Interviewer: The target is an acyl carrier protein from Cytophagales.

Target sequence: MNVISTYKRIITVFQQYGIKTTGIKKFATFYNDLKMDPVFVMGLIFELELVAKRELVDDQIAMVDSPAQLVTLLINARSENNMLL

Starting nanobody, numbered sequentially: EVQLVESGGGLVQPGGSLRLSCAASGFTVSDYFVGWFRQAPGQEREFVALIDSSDGNTDYSDSARGRFTISRDNAKNTVYLQMNSLKPEDTGVYFCAARADPGIASGGTRGYWGQGTQVTVSS

A model of the two together, with the target as the first chain:
């Protein structure tokens, strides 16, 4: 899986959650700007880990604020780990 | 140590019902986001349902909404997935997953996954 394929899969998940990933809206914060309930944000994170084959830890998740930040964390992947498969 | 053990899978006819259980040890389920995922043969694992650590808010995939219900029994430290109106396309291995509330982050902890339970919907 190359970076372009992973990015496209990530965008598809965001679209399923109704989250815009283009323009300034990709910096909108999940909790404050988008008013997302934590359960939806955590569901989004779980789904993104699956499609990116990337495992995030609680310290990384605590830093997640916006779609752009989450994409950056996922693309810097050490995705050889098969735990999500 | 954290463990998640799924049970309740089996063979059921279309239109039937099953209740899956995710028994947790090593943590209190009400302090965690807990969810169900499934994997059909030859497919990638997909999201089914999730329940919030605090107020018990829930989220469902489009395919599960209206047919499946996630719930929590704190006394048994167990999360359930009640599956109604089952269809052949619901066939797969169902996995329980849990993650601590990141607002209470304890450093470096990742999500936990169970071993899965097989659900087969077939006439």
């Amino acid at each position: 899986m190359n970076v372009i394929s992973t990015y496209k899969r990530i965008i598809t998940v965001f679209q399923q959650y109704g989250i815009k990933t283009t323009g300034i809206k990709k910096f909108a914060t999940f909790y404050n700007d988008l008013k997302m309930d934590p359960v939806f944000v955590m569901g989004l994170i779980f789904e993104l880990e699956l499609v990116a084959k990337r495992e995030l830890v609680d310290d990384q998740i605590a830093m997640v604020d916006s779609p752009a930040q989450l994409v950056t964390l996922l693309i810097n992947a050490r995705s050889e780990n098969n735990m999500l498969l | 140590e954290v463990q998640l053990v799924e049970s309740g899978g089996g063979l059921v006819q279309p239109g039937g019902s099953l209740r899956l259980s995710c028994a947790a040890s090593g943590f209190t389920v009400s302090d965690y986001f807990v969810g169900w995922f499934r994997q059909a043969p030859g497919q990638e694992r997909e999201f089914v349902a999730l329940i919030d650590s605090s107020d018990g808010n829930t989220d469902y995939s489009d395919s599960a909404r209206g047919r499946f219900t996630i719930s929590r029994d704190n006394a048994k430290n167990t999360v359930y997935l009640q599956m109604n109106s089952l269809k052949p396309e619901d066939t797969g291995v169902y996995f329980c997953a849990a993650r601590a509330d990141p607002g209470i982050a304890s450093g470096g902890t990742r999500g936990y996954w169970g071993q899965g339970t097989q659900v087969t919907v077939s006439s």

Every structure here, and every gain, loss or neutral effect, is a computational estimate rather than a measurement.

What does the binder mutation G111A do?

Designer: Predicted affinity is much higher. Glycine at this CDR3 position only grazes target L56, whereas alanine rests its methyl group against target F46, plausibly filling a small hydrophobic space. Elsewhere, binder E44 gains a salt bridge to target K53, and binder F33 loses its packing on target V39. This variant becomes the current lead.

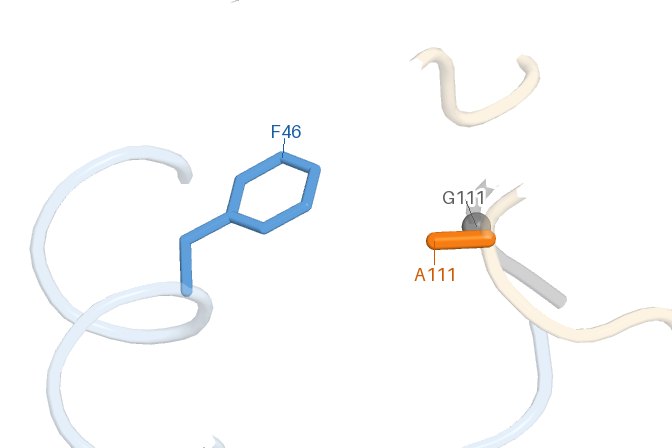
G111A beside target F46, with the old side chain in gray, the new one in orange and target residues in blue. Each close-up shows one of several predicted models, with close polar atoms joined by dashes; the text counts only contacts that most of the models share.

Interviewer: What happens when T58L+R110N is added?

Designer: Predicted binding is stronger, so both mutations carry forward. Binder position 58, in CDR2, only brushes target V39 and F40 with either side chain. In CDR3, arginine lies against target E55 and V57, while asparagine hardly reaches that loop. These contacts don't explain the gain, and neither mutation can be credited alone.

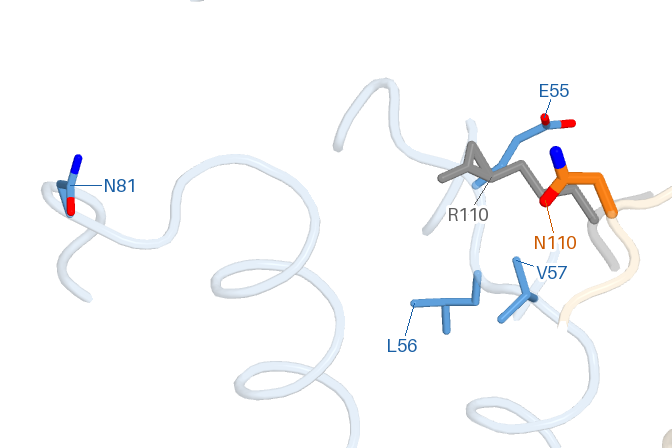
R110N with target E55, L56, V57 and N81.

Interviewer: How about I51K+D59V+A105R?

Designer: That step is predicted to be very damaging, and the lead stands. Valine at binder position 59 still meets target V39 and F40, but loses the aspartate's hydrogen bond and packing with target Y17. A105R gives up a CDR3 contact with target D58, while binder position 51 stays peripheral. The lost contacts may contribute, though their effects can't be separated.

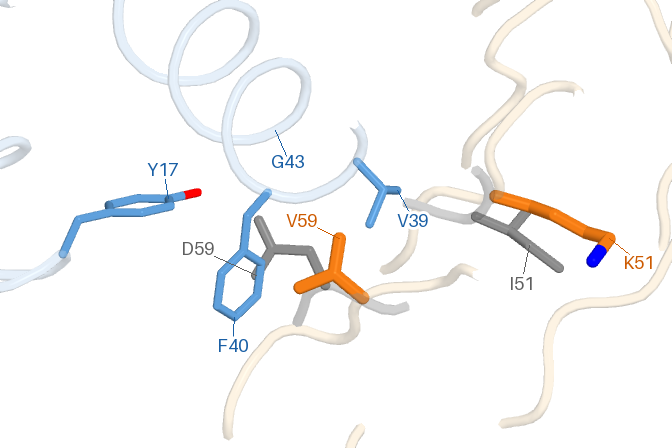
D59V and I51K near target Y17, V39, F40 and G43.

Interviewer: And V29L+T109R+N110K?

Designer: Predicted binding is essentially unchanged, so these aren't kept. Binder R109 preserves the backbone hydrogen bonds to target D58 and adds a salt bridge to it, while K110 pairs with target E55. V29L, in CDR1, has no stable contact before or after. The new charge pairs may bring little because water competes well for charged groups.

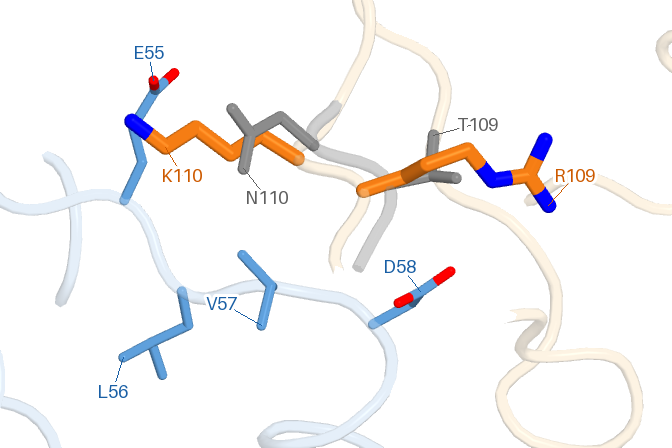
T109R and N110K along target E55 to D58.

Interviewer: What comes of L50F+R99N?

Designer: Predicted affinity is far lower, and the variant can't be placed reliably on the target. In the current lead, binder L50 in CDR2 covers target V39, M42 and F46. Binder R99 in CDR3 lies along target M42, F46 and I61 and forms a salt bridge with E49. Asparagine lacks that reach and charge, and phenylalanine may crowd the leucine's site.

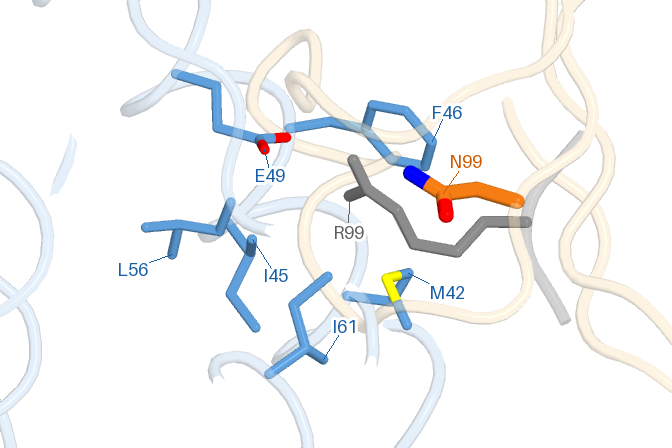
R99N laid onto the lead's pose, with target M42, F46, E49 and I61.

Interviewer: Where does A105L+G108S+T109R land?

Designer: It is predicted to diminish binding. Leucine loses the alanine's contact with target D58. Binder G108 hydrogen bonds through its backbone to target D58 and D59, whereas serine bonds to D59 and leans on V57. Arginine again adds a salt bridge to target D58. Since T109R also appears in a neutral combination, suspicion falls more on enlarging the two small loop residues.

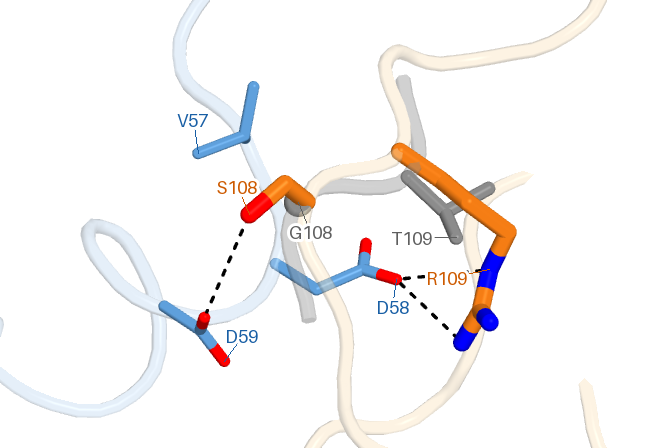
T109R and G108S with target V57, D58 and D59.

Interviewer: What is the effect of D52L+P102F+S106A?

Designer: Predicted binding is much weaker, with no dependable bound arrangement. In the lead, binder P102 nestles against target M42, I61 and A62, and the S106 backbone bonds to target D58. Replacing proline could alter both that fit and the shape of CDR3. D52L removes a negative charge near target D37, but any benefit is outweighed.

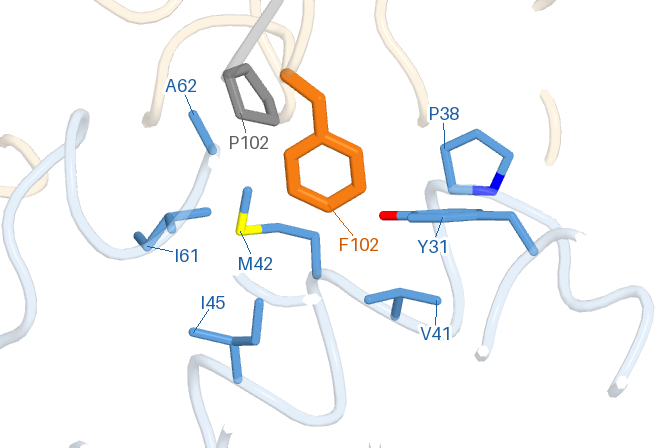
P102F among target Y31, P38, M42, I61 and A62.

Interviewer: And L58I by itself?

Designer: It is predicted to be tolerated, without a clear gain, so leucine stays. Both isomers merely skim target V39 and F40, which may be why their different branching matters so little.

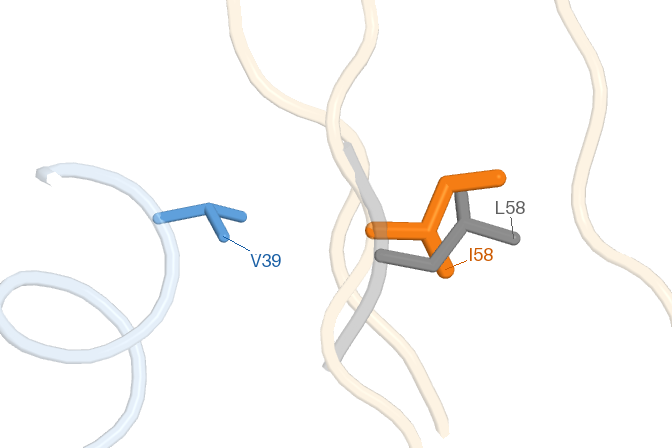
L58I near target V39.

Interviewer: How does F33W+D59S+G107D fare?

Designer: Predicted binding is sharply reduced, and the pose is uncertain. The lead suggests several possible causes. Binder F33 in CDR1 fits against target P38, V39 and M42, where tryptophan may be too large. Serine may not reach target Y17 as binder D59 does. G107D puts an acid where glycine skirts target D58 and D59, inviting repulsion.

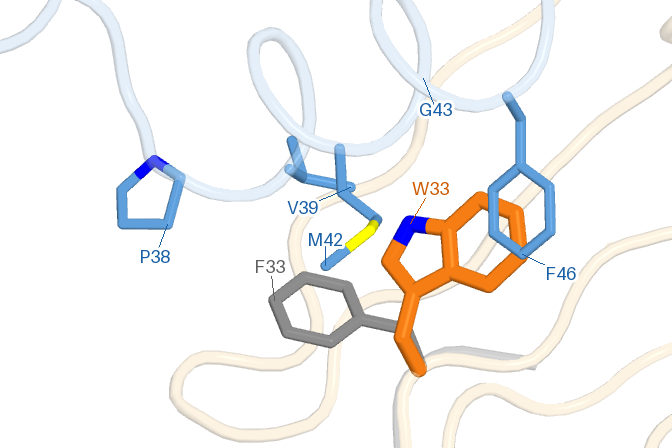
F33W laid onto the lead's pose, with target P38, V39, M42 and F46.

Interviewer: What about L50I+S106N+G108Y?

Designer: Predicted affinity is lower. Isoleucine keeps the leucine's partners and adds target G43. In CDR3, however, binder positions 106 and 108 lose their backbone bonds to target D58, and T109 loses one too, although tyrosine packs and hydrogen bonds with target D59. The bond to target Y17 also disappears. The thinner hydrogen bond network is a plausible cause.

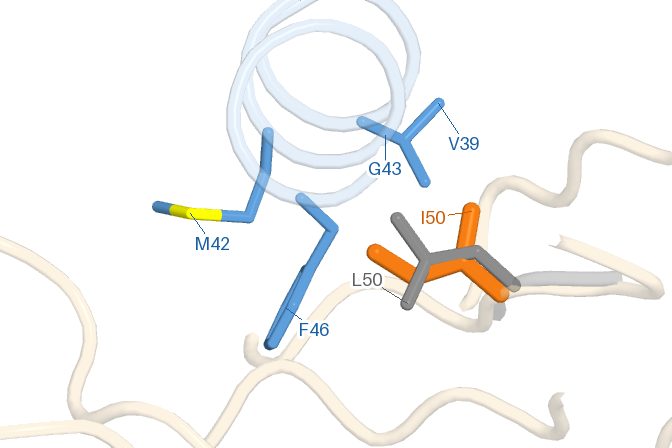
L50I with target V39, M42, G43 and F46.

Interviewer: What does R99F+S106T give?

Designer: Far weaker predicted binding, with no trustworthy pose. Phenylalanine could in principle suit the hydrophobic surface under binder R99, but it cannot replace the salt bridge to target E49. Threonine also adds branching where the S106 backbone bonds to target D58, so either mutation could contribute.

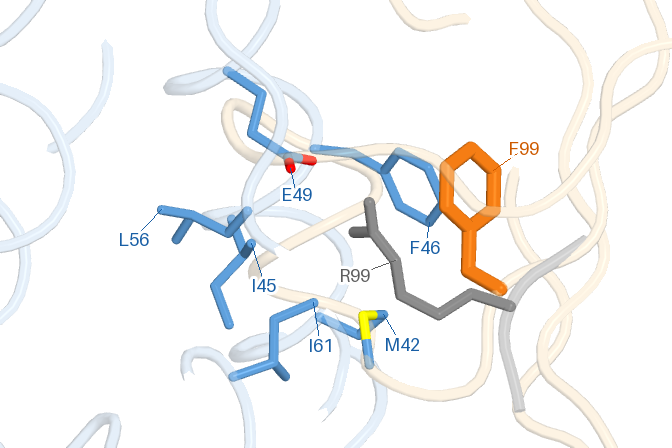
R99F laid onto the lead's pose, with target M42, F46, E49 and I61.

Interviewer: And N57W+A105Y?

Designer: The pair is predicted to diminish binding greatly, leaving the binder's placement unresolved. In the lead, binder N57 in CDR2 hydrogen bonds to target D37 and touches V39, while binder A105 sits against target D58. Large aromatic rings may break that bond or fail to fit.

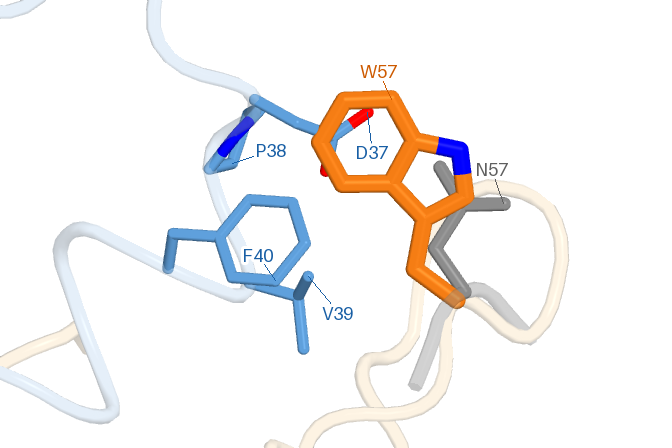
N57W laid onto the lead's pose, beside target D37 to F40.

Interviewer: What does L58M do alone?

Designer: Predicted affinity is about the same, and the lead keeps leucine. Methionine makes the same glancing approach to target V39 and F40. Three hydrophobic side chains behave alike here, consistent with a position at the margin of the interface.

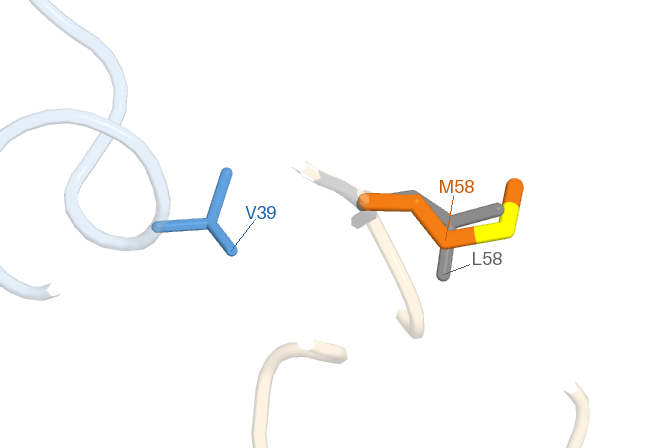
L58M near target V39.

Interviewer: How does R99V+G107E compare?

Designer: It is predicted to be severely damaging, and no reliable complex emerges. Valine lacks the arginine's length across target M42, F46 and I61, and its charge for E49. Glutamate would approach the acidic target D58 and D59. This echoes earlier changes at both binder positions, though neither is isolated.

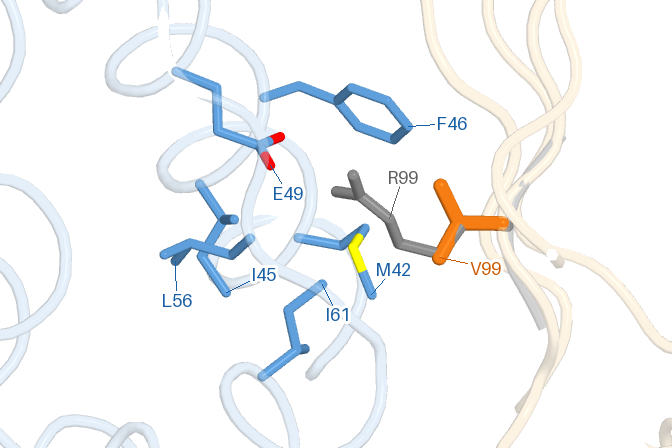
R99V laid onto the lead's pose, with target M42, F46, E49 and I61.

Interviewer: What about L50F+T109I?

Designer: Predicted binding is greatly reduced, with a pose too uncertain to read. The lead's T109 holds target D58 through its backbone, which isoleucine could in principle also do. L50F now appears in two large losses, suggesting that a rigid ring fits poorly against target V39, M42 and F46, but it has a companion mutation each time.

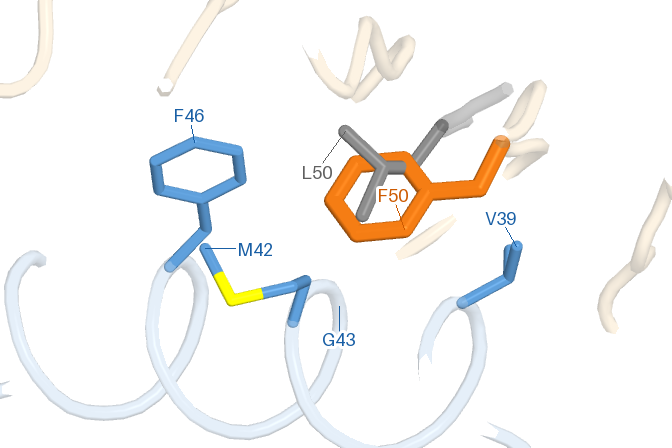
L50F with target V39, M42, G43 and F46.

Interviewer: And P102V+T109R+A111S?

Designer: Here predicted affinity is much lower. Valine retains only target A62 of the proline's partners, losing M42 and I61. Serine hydrogen bonds to target E55 instead of packing against F46. Binder R109 now scarcely meets target D58, and G108 loses its bond to that residue. Weakening the hydrophobic contacts may let CDR3 shift.

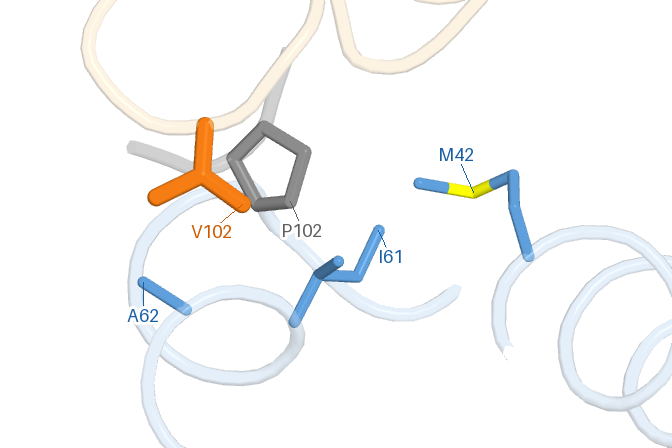
P102V with target M42, I61 and A62.

Interviewer: What happens with D52M+L58I+P102W?

Designer: Predicted binding is weaker. Methionine removes the like charge near target D37 and touches P38 as well as V39. Tryptophan keeps the proline's partners and adds target Y31, and L58I is neutral alone. The contacts don't account for the loss, although proline may help by constraining the loop.

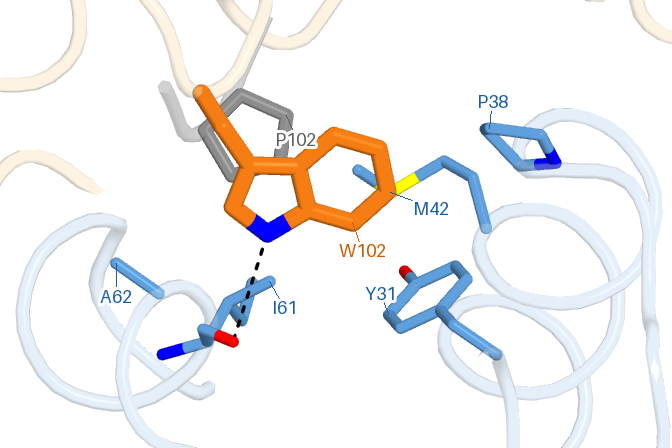
P102W among target Y31, P38, M42, I61 and A62.

Interviewer: How about D52G+T109N+N110R?

Designer: Predicted binding is improved, and this becomes the current lead. Glycine gives up most of the contact with target V39 but removes the acid near target D37. Asparagine keeps the threonine's backbone bonds to target D58. Arginine returns at binder position 110, replacing a faint contact with packing and a salt bridge to target E55. Better charge matching may help, but no mutation is isolated, and an earlier gain includes removing that same arginine.

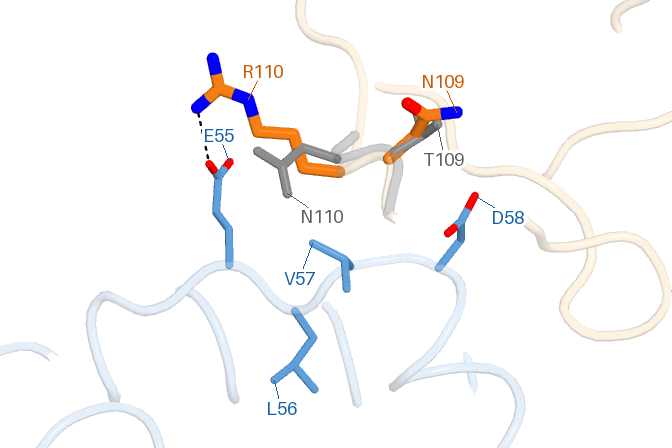
N110R and T109N along target E55 to D58.

Interviewer: Which design ranks highest overall?

Designer: That one, with far higher predicted affinity than the start and a confidently modelled interface. Its net mutations are D52G+T58L+T109N+G111A.

Its sequence is: EVQLVESGGGLVQPGGSLRLSCAASGFTVSDYFVGWFRQAPGQEREFVALIGSSDGNLDYSDSARGRFTISRDNAKNTVYLQMNSLKPEDTGVYFCAARADPGIASGGNRAYWGQGTQVTVSS

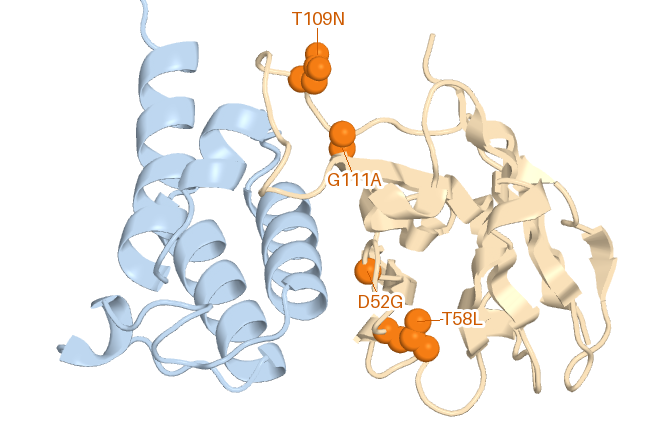
The whole final complex, with the target pale blue, the binder pale orange and side chains that differ from the start as orange spheres.

Interviewer: What does this target want from a binder?

Designer: The predictions favor closely fitted hydrophobic cover for the helical surface around target V39, M42, F46 and L50. Binder F33 and L50 supply it, with framework F37 and W113. Alanine at binder position 111, against target F46, has the clearest support, since its gain comes from a single mutation.

Around that patch, they favor keeping binder R99, whose long side chain combines packing with a charge for target E49, and proline at 102. Polar binder N57 and D59 provide hydrogen bonds to target D37 and Y17. Small residues at binder 105 to 108 appear to help the CDR3 backbone reach target D58. There is more freedom at binder 58, 109 and 110, and the best design has glycine at 52.

They disfavor combinations that put larger aromatics at binder 33, 50, 57, 102, 105 or 108, add an acid at 107, or replace R99, though those warnings rest on grouped mutations. Extra contacts or salt bridges do not by themselves ensure stronger predicted binding.